# Fitting a helical minibinder to a DUF1850 protein

The starting design was a 79-residue minibinder with three helices, set against a DUF1850 domain-containing protein from Marinobacter. The target sequence may represent only one domain of that protein.

Target: MPIRTGVGLAMLLWAVGPTATAGEDGQSWWVEVLSEQNTLLAQARLPESNEWCLLWNHSVQGFPVADCFRVTEGQLFLDSSHTPDFAAGLGYIEGRGRLESDQNHGYRIEDMNVPIAGNVLPLRVGSNAVRHRVQLGDDTLELSDIAAHRRVDLRITQKRSEGTQHP

Starting design: SSSSDEEEEEEDEELVEKMIELLEEIAEEVGANYDDPKKLKKLYKKARKKVLEILEGYKDSPKYPQRYIQFMTAMSYLF

Predicted complex (target, then binder):
């Protein structure tokens, strides 16, 4: 950005109009994995549904645990949570989501609709045994392979697709 | 009174600020003890209690249900 003094104002004015329109053709939602120093460690595009899950293996209960999210109108929401132990999980607050008992050793909260402030999820990535990973449709981003034992931010942002070219 | 809406916004900002400070403290403690599962389990119980104690002071806020899940989620993800 060679024009620093005027860019802030110009971007605000132009971002409302032309950027929003142009973004519809070449823009998609992404999860970015950021280090504590805000270095981009990895990124992946969300599927067209804009739904994704954070999965990991519960070290005590031995089965997969999942929190699933969606992006609606630019906002990241936590929509469901499945935990093997209610006391070790999120806990339930009456009137927020639908609590269901999983006959297979857990609790599931559905329809949570919890907005995630700033579209950023702080996460301490677990060991390879915990295997924190992001499920993105058919693709998986293996967080424990790249950031085990580190604090990261999972940032959901809209960006222009890499490698998009006009033929 | 006309000032009750402003008090609610100021109260929510206070909750958010207190909680962010607490979550940063918890993250530091977890980072210092990531290699000790027994200590992490004790830290989790302590962190959960502290987060709930702060939330209790705001239980009458219209945003309490949302803030509860938001901050309990954020806290759990530090472990």
């Amino acid at each position: 950005m060679p024009i620093r003094t005027g860019v802030g104002l110009a971007m605000l004015l132009w971002a409302v109009g032309p950027t929003a329109t142009a973004g519809e053709d070449g823009q998609s939602w992404w999860v970015e994995v950021l280090s504590e120093q805000n270095t981009l460690l990895a990124q992946a595009r969300l599927p067209e549904s804009n739904e994704w899950c954070l999965l990991w293996n519960h070290s005590v209960q031995g089965f997969p645990v999942a929190d699933c999210f969606r992006v609606t109108e630019g906002q990241l929401f936590l929509d469901s949570s499945h935990t093997p132990d209610f006391a070790a999980g999120l806990g339930y607050i009456e009137g927020r989501g639908r609590l269901e008992s999983d006959q297979n050793h857990g609790y599931r909260i559905e329809d949570m609709n919890v907005p995630i402030a700033g579209n950023v999820l702080p996460l301490r990535v677990g060991s390879n045994a915990v295997r924190h990973r992001v499920q993105l449709g058919d693709d998986t981003l293996e967080l424990s392979d790249i950031a085990a034992h580190r604090r990261v931010d999972l940032r959901i942002t809209q960006k222009r697709s890499e490698g998009t070219q006009h033929p | 009174s006309s000032s009750s809406d402003e008090e609610e916004e100021e109260e929510d900002e206070e909750l958010v600020e207190k909680m962010i400070e607490l979550l940063e403290e918890i993250a530091e403690e977890v980072g210092a003890n990531y290699d000790d599962p027994k200590k992490l389990k004790k830290l989790y119980k302590k962190a959960r209690k502290k987060v709930l104690e702060i939330l209790e002071g705001y239980k009458d806020s219209p945003k309490y249900p949302q803030r509860y899940i938001q901050f309990m989620t954020a806290m759990s993800y530090l472990f």

Nothing was measured in the laboratory: all structures were computed, and each effect was judged from the predicted interface.

The binder's third helix supplied most of the contacts. Its Tyr77 sat among the target's strand residues Leu54, Trp56, Asp67, Phe69, Leu121 and Leu123, while Tyr64, Tyr68 and Ile69 gathered around the target's loop residue Ile93. From the second helix, Tyr44 and Arg48 hydrogen-bonded to the target's backbone, and from the first, Glu24 formed a salt bridge with the target's Arg151.

Each round altered the baseline, meaning the best design so far, and was compared with it.

## Round 1: Ala27Val/Tyr64Ser

The predicted effect of Ala27Val/Tyr64Ser was a decrease in binding, and the pair was dropped. Ala27, in the first helix, had only grazed the target's Arg124 and Arg151, while Tyr64 had rested on its Ile93. The variant could not be placed reliably. Losing the aromatic cover over Ile93 may have hurt, but so may the bulkier valine.

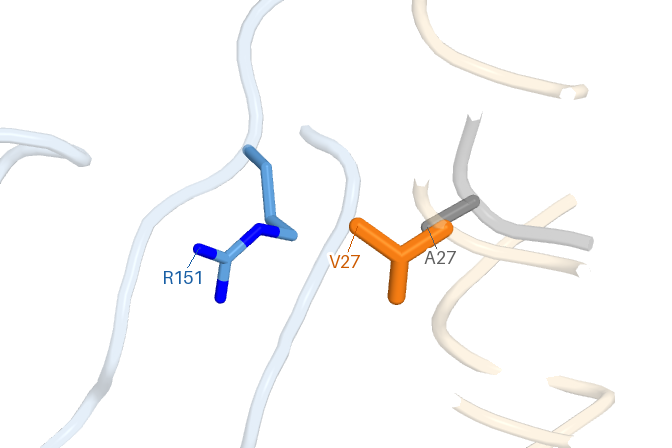
Ala27Val near the target's Arg151, with the old side chain in gray, the new one in orange and target residues in blue. Here and below, any dashes link polar atoms that lie close in one sampled model; some don't hold up in repeat predictions, and the text doesn't count them.

## Round 2: Gln66Glu

The Gln66Glu variant was predicted to bind more tightly and became the baseline. In the third helix, glutamine had lain against the target's Pro115. Glutamate kept that contact and also reached the target's Arg96, forming a salt bridge. The likely benefit was a complementary charge added with almost no change in shape.

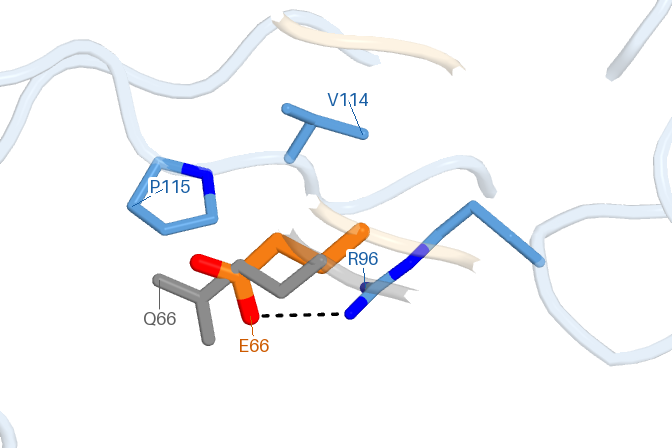
Gln66Glu with the target's Arg96, Val114 and Pro115.

## Round 3: Glu28Asp

With Glu28Asp, the binder was expected to bind less avidly, so glutamate stayed. Neither residue at this first-helix position touched the target consistently, yet the binder shifted and its Glu66 lost contact with the target's Pro115. Aspartate suits helices less well than glutamate, which could explain an indirect effect.

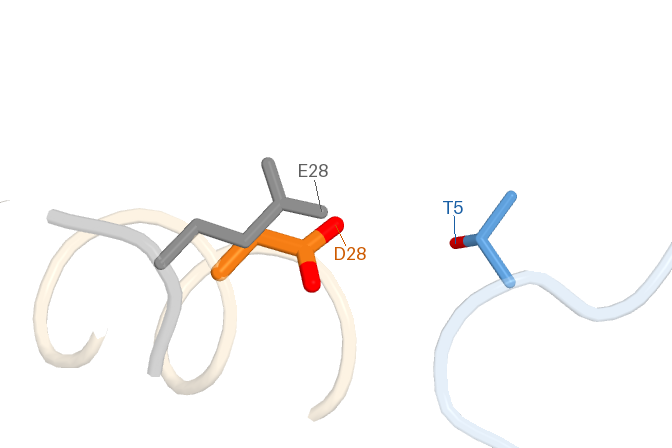
Glu28Asp with the target's Thr5.

## Round 4: Tyr77His

Tyr77His made essentially no difference to predicted binding and was not adopted. Histidine gave up tyrosine's packing against the target's Asp67 and Phe69 but still met Leu54, Trp56, Leu121 and Leu123. It also preserved the hydrogen bond to Asp67 and the backbone pairing with Arg124. A smaller ring able to hydrogen-bond apparently sufficed.

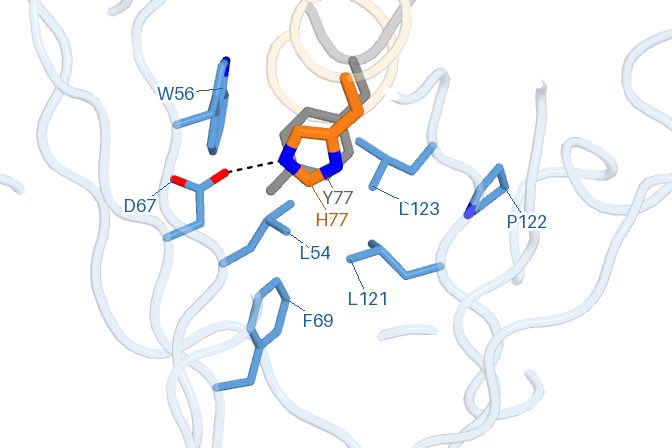
Tyr77His among the target's Leu54, Trp56, Asp67, Phe69, Leu121 and Leu123.

## Round 5: Lys41Phe/Pro65Glu

The Lys41Phe/Pro65Glu variant was predicted to bind far less tightly and was discarded. Lys41, in the second helix, had leaned on the target's Val60, and Pro65, in the third, on its Ile93. No dependable binding arrangement emerged afterward. Replacing a rigid, nonpolar proline with a charge beside Ile93 could have been costly, although the phenylalanine may equally have interfered.

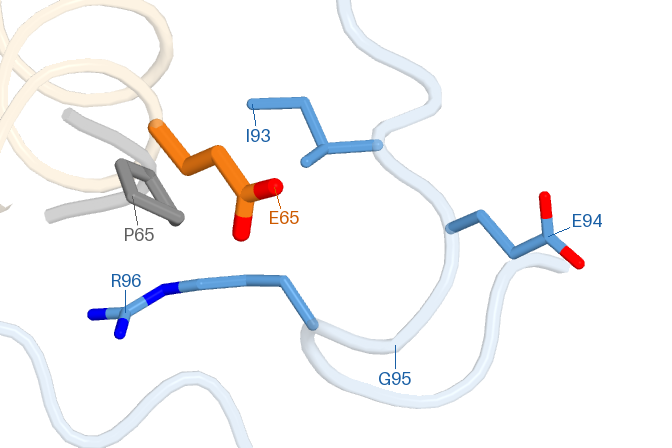
Pro65Glu beside the target's Ile93, Glu94, Gly95 and Arg96.

## Round 6: Tyr34Ser

With Tyr34Ser, the modelled binder held the target less avidly, and tyrosine was retained. From a binder loop, the ring had packed against the target's His149, whereas serine merely brushed His149 and Arg124. The binder's Arg48 gained contact with the target's Ala88, but this apparently did not make up for the missing ring.

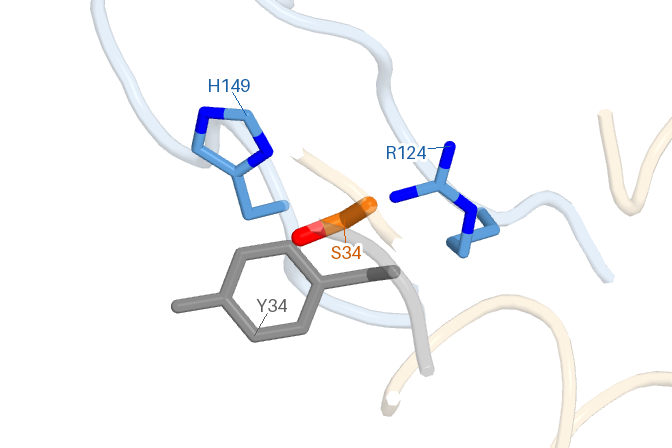
Tyr34Ser with the target's Arg124 and His149.

## Round 7: Glu6Ala

Computed binding decreased with Glu6Ala, which was rejected. Neither side chain, early in the first helix, made lasting contact with the target. Elsewhere, the binder's Glu66 stopped packing against the target's Arg96, but the contacts did not show how the change caused this.

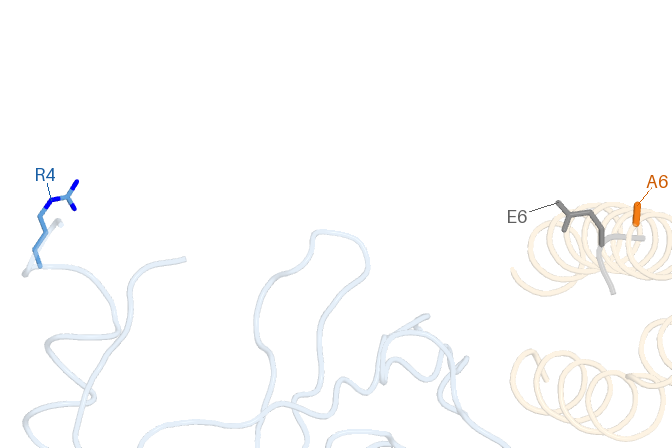
Glu6Ala with the target's Arg4.

## Round 8: Asp12Leu

The Asp12Leu variant was predicted to bind about as tightly as the baseline and was not kept. Position 12, in the first helix, stayed out of steady contact. The binder's Val16 newly met the target's Leu13 and Trp14, and its Met19 met that same leucine, but this extra nonpolar contact brought no evident gain.

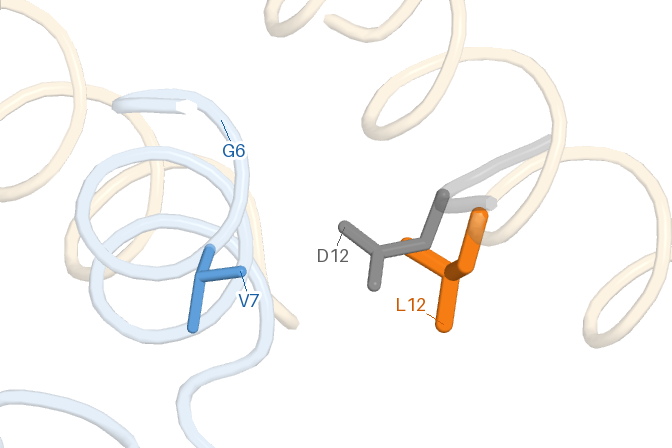
Asp12Leu with the target's Gly6 and Val7.

## Round 9: Glu13Gln/Tyr64Leu

With Glu13Gln/Tyr64Leu, the binder was expected to bind far less avidly, and both changes were abandoned. Glu13, in the first helix, had no regular target partner, whereas Tyr64 had covered the target's Ile93. The variant's placement was uncertain. As in round 1, a setback accompanied the loss of Tyr64, suggesting that even nonpolar leucine could not replace the ring, though neither round isolated that position.

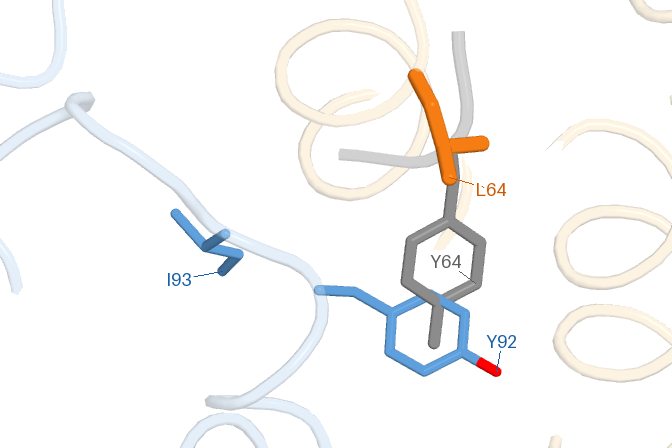
Tyr64Leu beside the target's Tyr92 and Ile93.

## Round 10: Ser76Arg/Tyr77Glu

Ser76Arg/Tyr77Glu produced a large decrease in predicted binding and went no further. Near the end of the third helix, Ser76 had scarcely reached the target's Leu90, while Tyr77 had filled its largely hydrophobic pocket. No convincing complex was obtained. Glutamate would have brought a negative charge among nonpolar residues and close to the target's Asp67, though the large arginine may also have contributed.

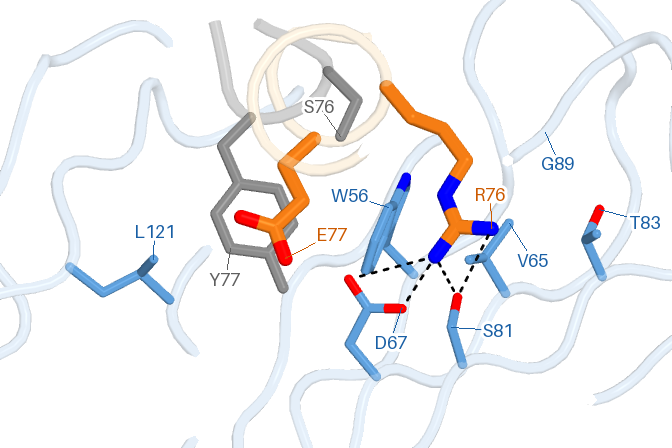
Ser76Arg/Tyr77Glu with target residues including Trp56, Asp67, Gly89 and Leu121.

## Round 11: Tyr77Arg

The Tyr77Arg variant was predicted to bind far less tightly, so tyrosine remained. Arginine might in principle have paired with the target's Asp67, as tyrosine had through a hydrogen bond, but no reliable placement was found. Taken with the histidine and glutamate variants, this suggested that the pocket preferred a ring to a flexible, charged chain.

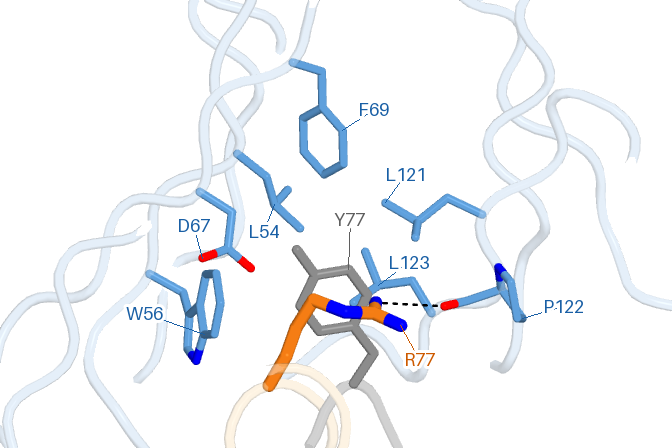
Tyr77Arg with the target's Leu54, Trp56, Asp67, Phe69, Leu121 and Leu123.

## Round 12: Lys45Glu

With Lys45Glu, the binder was expected to bind more avidly, and the change joined Gln66Glu in the baseline. This second-helix position had no steady target contact before or after, so contacts did not explain the gain. Reversing the charge may have eased repulsion within a lysine-rich helix.

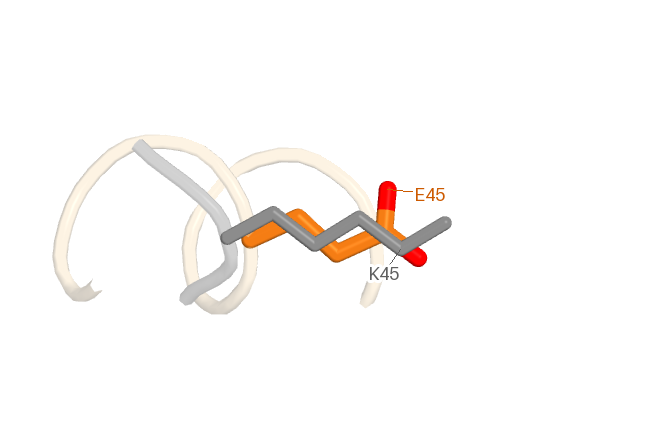
Lys45Glu, with no target residue close enough to be drawn.

## Round 13: Thr73Arg

Predicted binding fell sharply with Thr73Arg, and threonine was kept. In the baseline, this third-helix residue only lightly touched the target's Asp67 and Leu78. Arginine formed a salt bridge with Asp67, hydrogen-bonded to Ser81 and packed against Leu78 and Leu90. However, the binder moved, and its Tyr77 lost contact with the target's Phe69. The long side chain probably won its contacts at the expense of the overall fit.

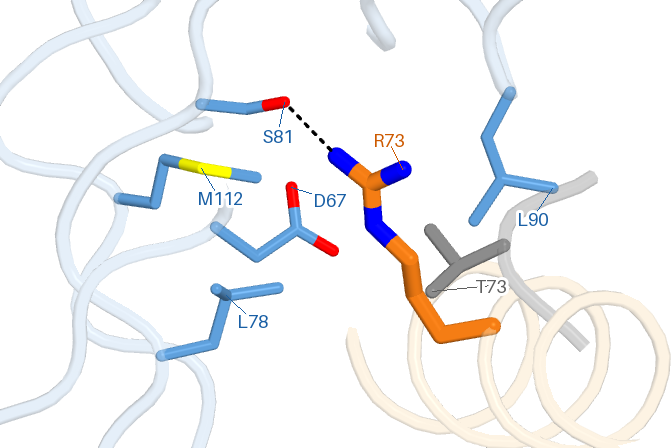
Thr73Arg with the target's Asp67, Leu78, Ser81 and Leu90.

## Round 14: Gln70Tyr/Ser76Asp

The Gln70Tyr/Ser76Asp variant was predicted to bind far more tightly and became the baseline. Both positions lay in the third helix. Gln70 had touched the target's Val114 and hydrogen-bonded to the backbone of Pro115; tyrosine gave up that bond and lay across Val114 and Ile116. Ser76 had no steady contact in this baseline, and aspartate just reached the target's His58.

The binder also resettled. Its Tyr44 gained a hydrogen bond to the target's His58, Pro65 met Arg96 and Glu66 met Val114, while Ala27 left Arg151. Aromatic cover for a nonpolar loop was a plausible benefit, but neither change was tested alone.

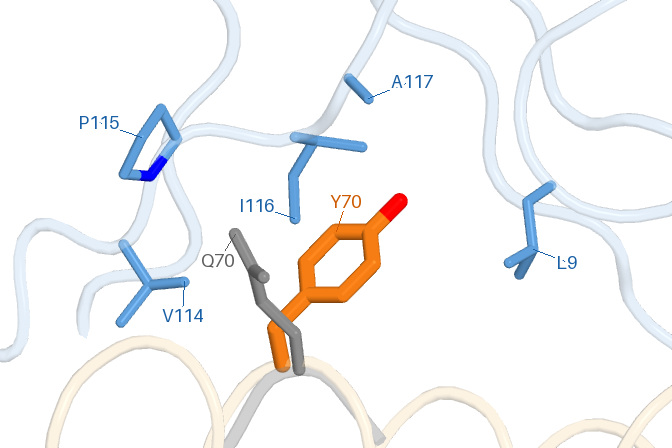
Gln70Tyr with the target's Val114, Pro115, Ile116 and Ala117.

## Round 15: Val16Phe

With Val16Phe, the binder was expected to bind much as before, and valine stayed. Neither residue at this first-helix position engaged the target consistently, so the larger hydrophobic surface presumably had nothing to hold.

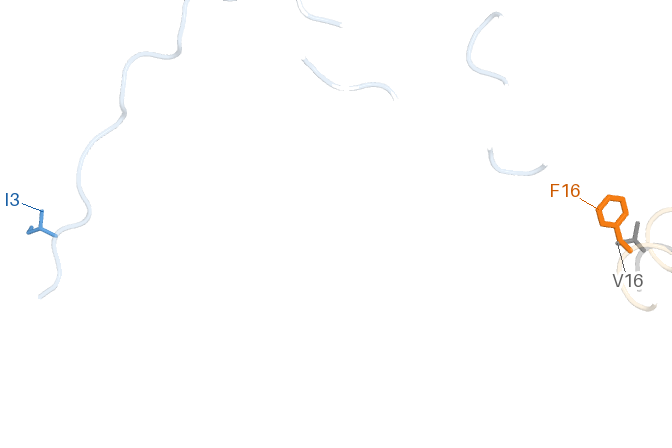
Val16Phe with the target's Ile3.

## The resulting design

The best design came from round 14 and carried Lys45Glu/Gln66Glu/Gln70Tyr/Ser76Asp. It was predicted to bind far more strongly than the starting design, with a confidently modelled interface.

Final design: SSSSDEEEEEEDEELVEKMIELLEEIAEEVGANYDDPKKLKKLYEKARKKVLEILEGYKDSPKYPERYIYFMTAMDYLF

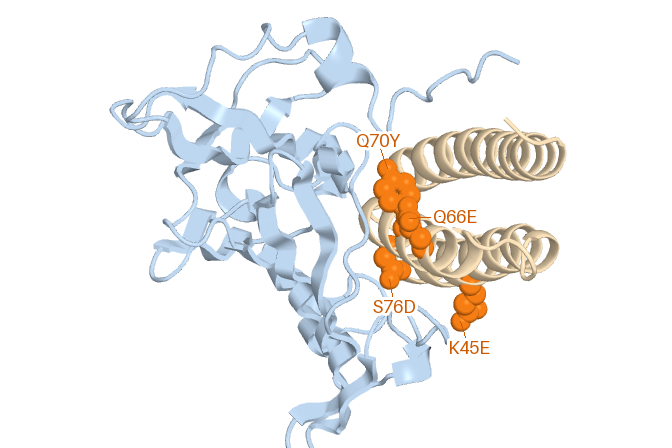
The final complex, with the target in pale blue, the binder in pale orange and side chains that differ from the start as orange spheres.

## What the target wanted from a binder

The predictions favored an interface carried by the third helix. Binder position 77 called for a ring, tyrosine or histidine, that could sit among the target's Leu54, Trp56, Leu121 and Leu123 and hydrogen-bond to Asp67. Position 66 favored glutamate opposite the target's Arg96, and position 73 favored compact threonine over arginine. The best design covered the target's Ile93 with Tyr64, Pro65, Tyr68 and Ile69, and its Val114 and Ile116 with Tyr70, although these residues were not tested singly and Tyr70 arrived together with Asp76.

Outside that helix, the predictions favored the binder's Tyr34 against the target's His149, and glutamate at positions 6, 28 and 45 despite the lack of steady contact there. They argued against long charged side chains at 77, arginine at 73, serine at 34 and, more tentatively, replacing Tyr64 or Pro65. Larger nonpolar side chains at 12 and 16 offered no predicted advantage.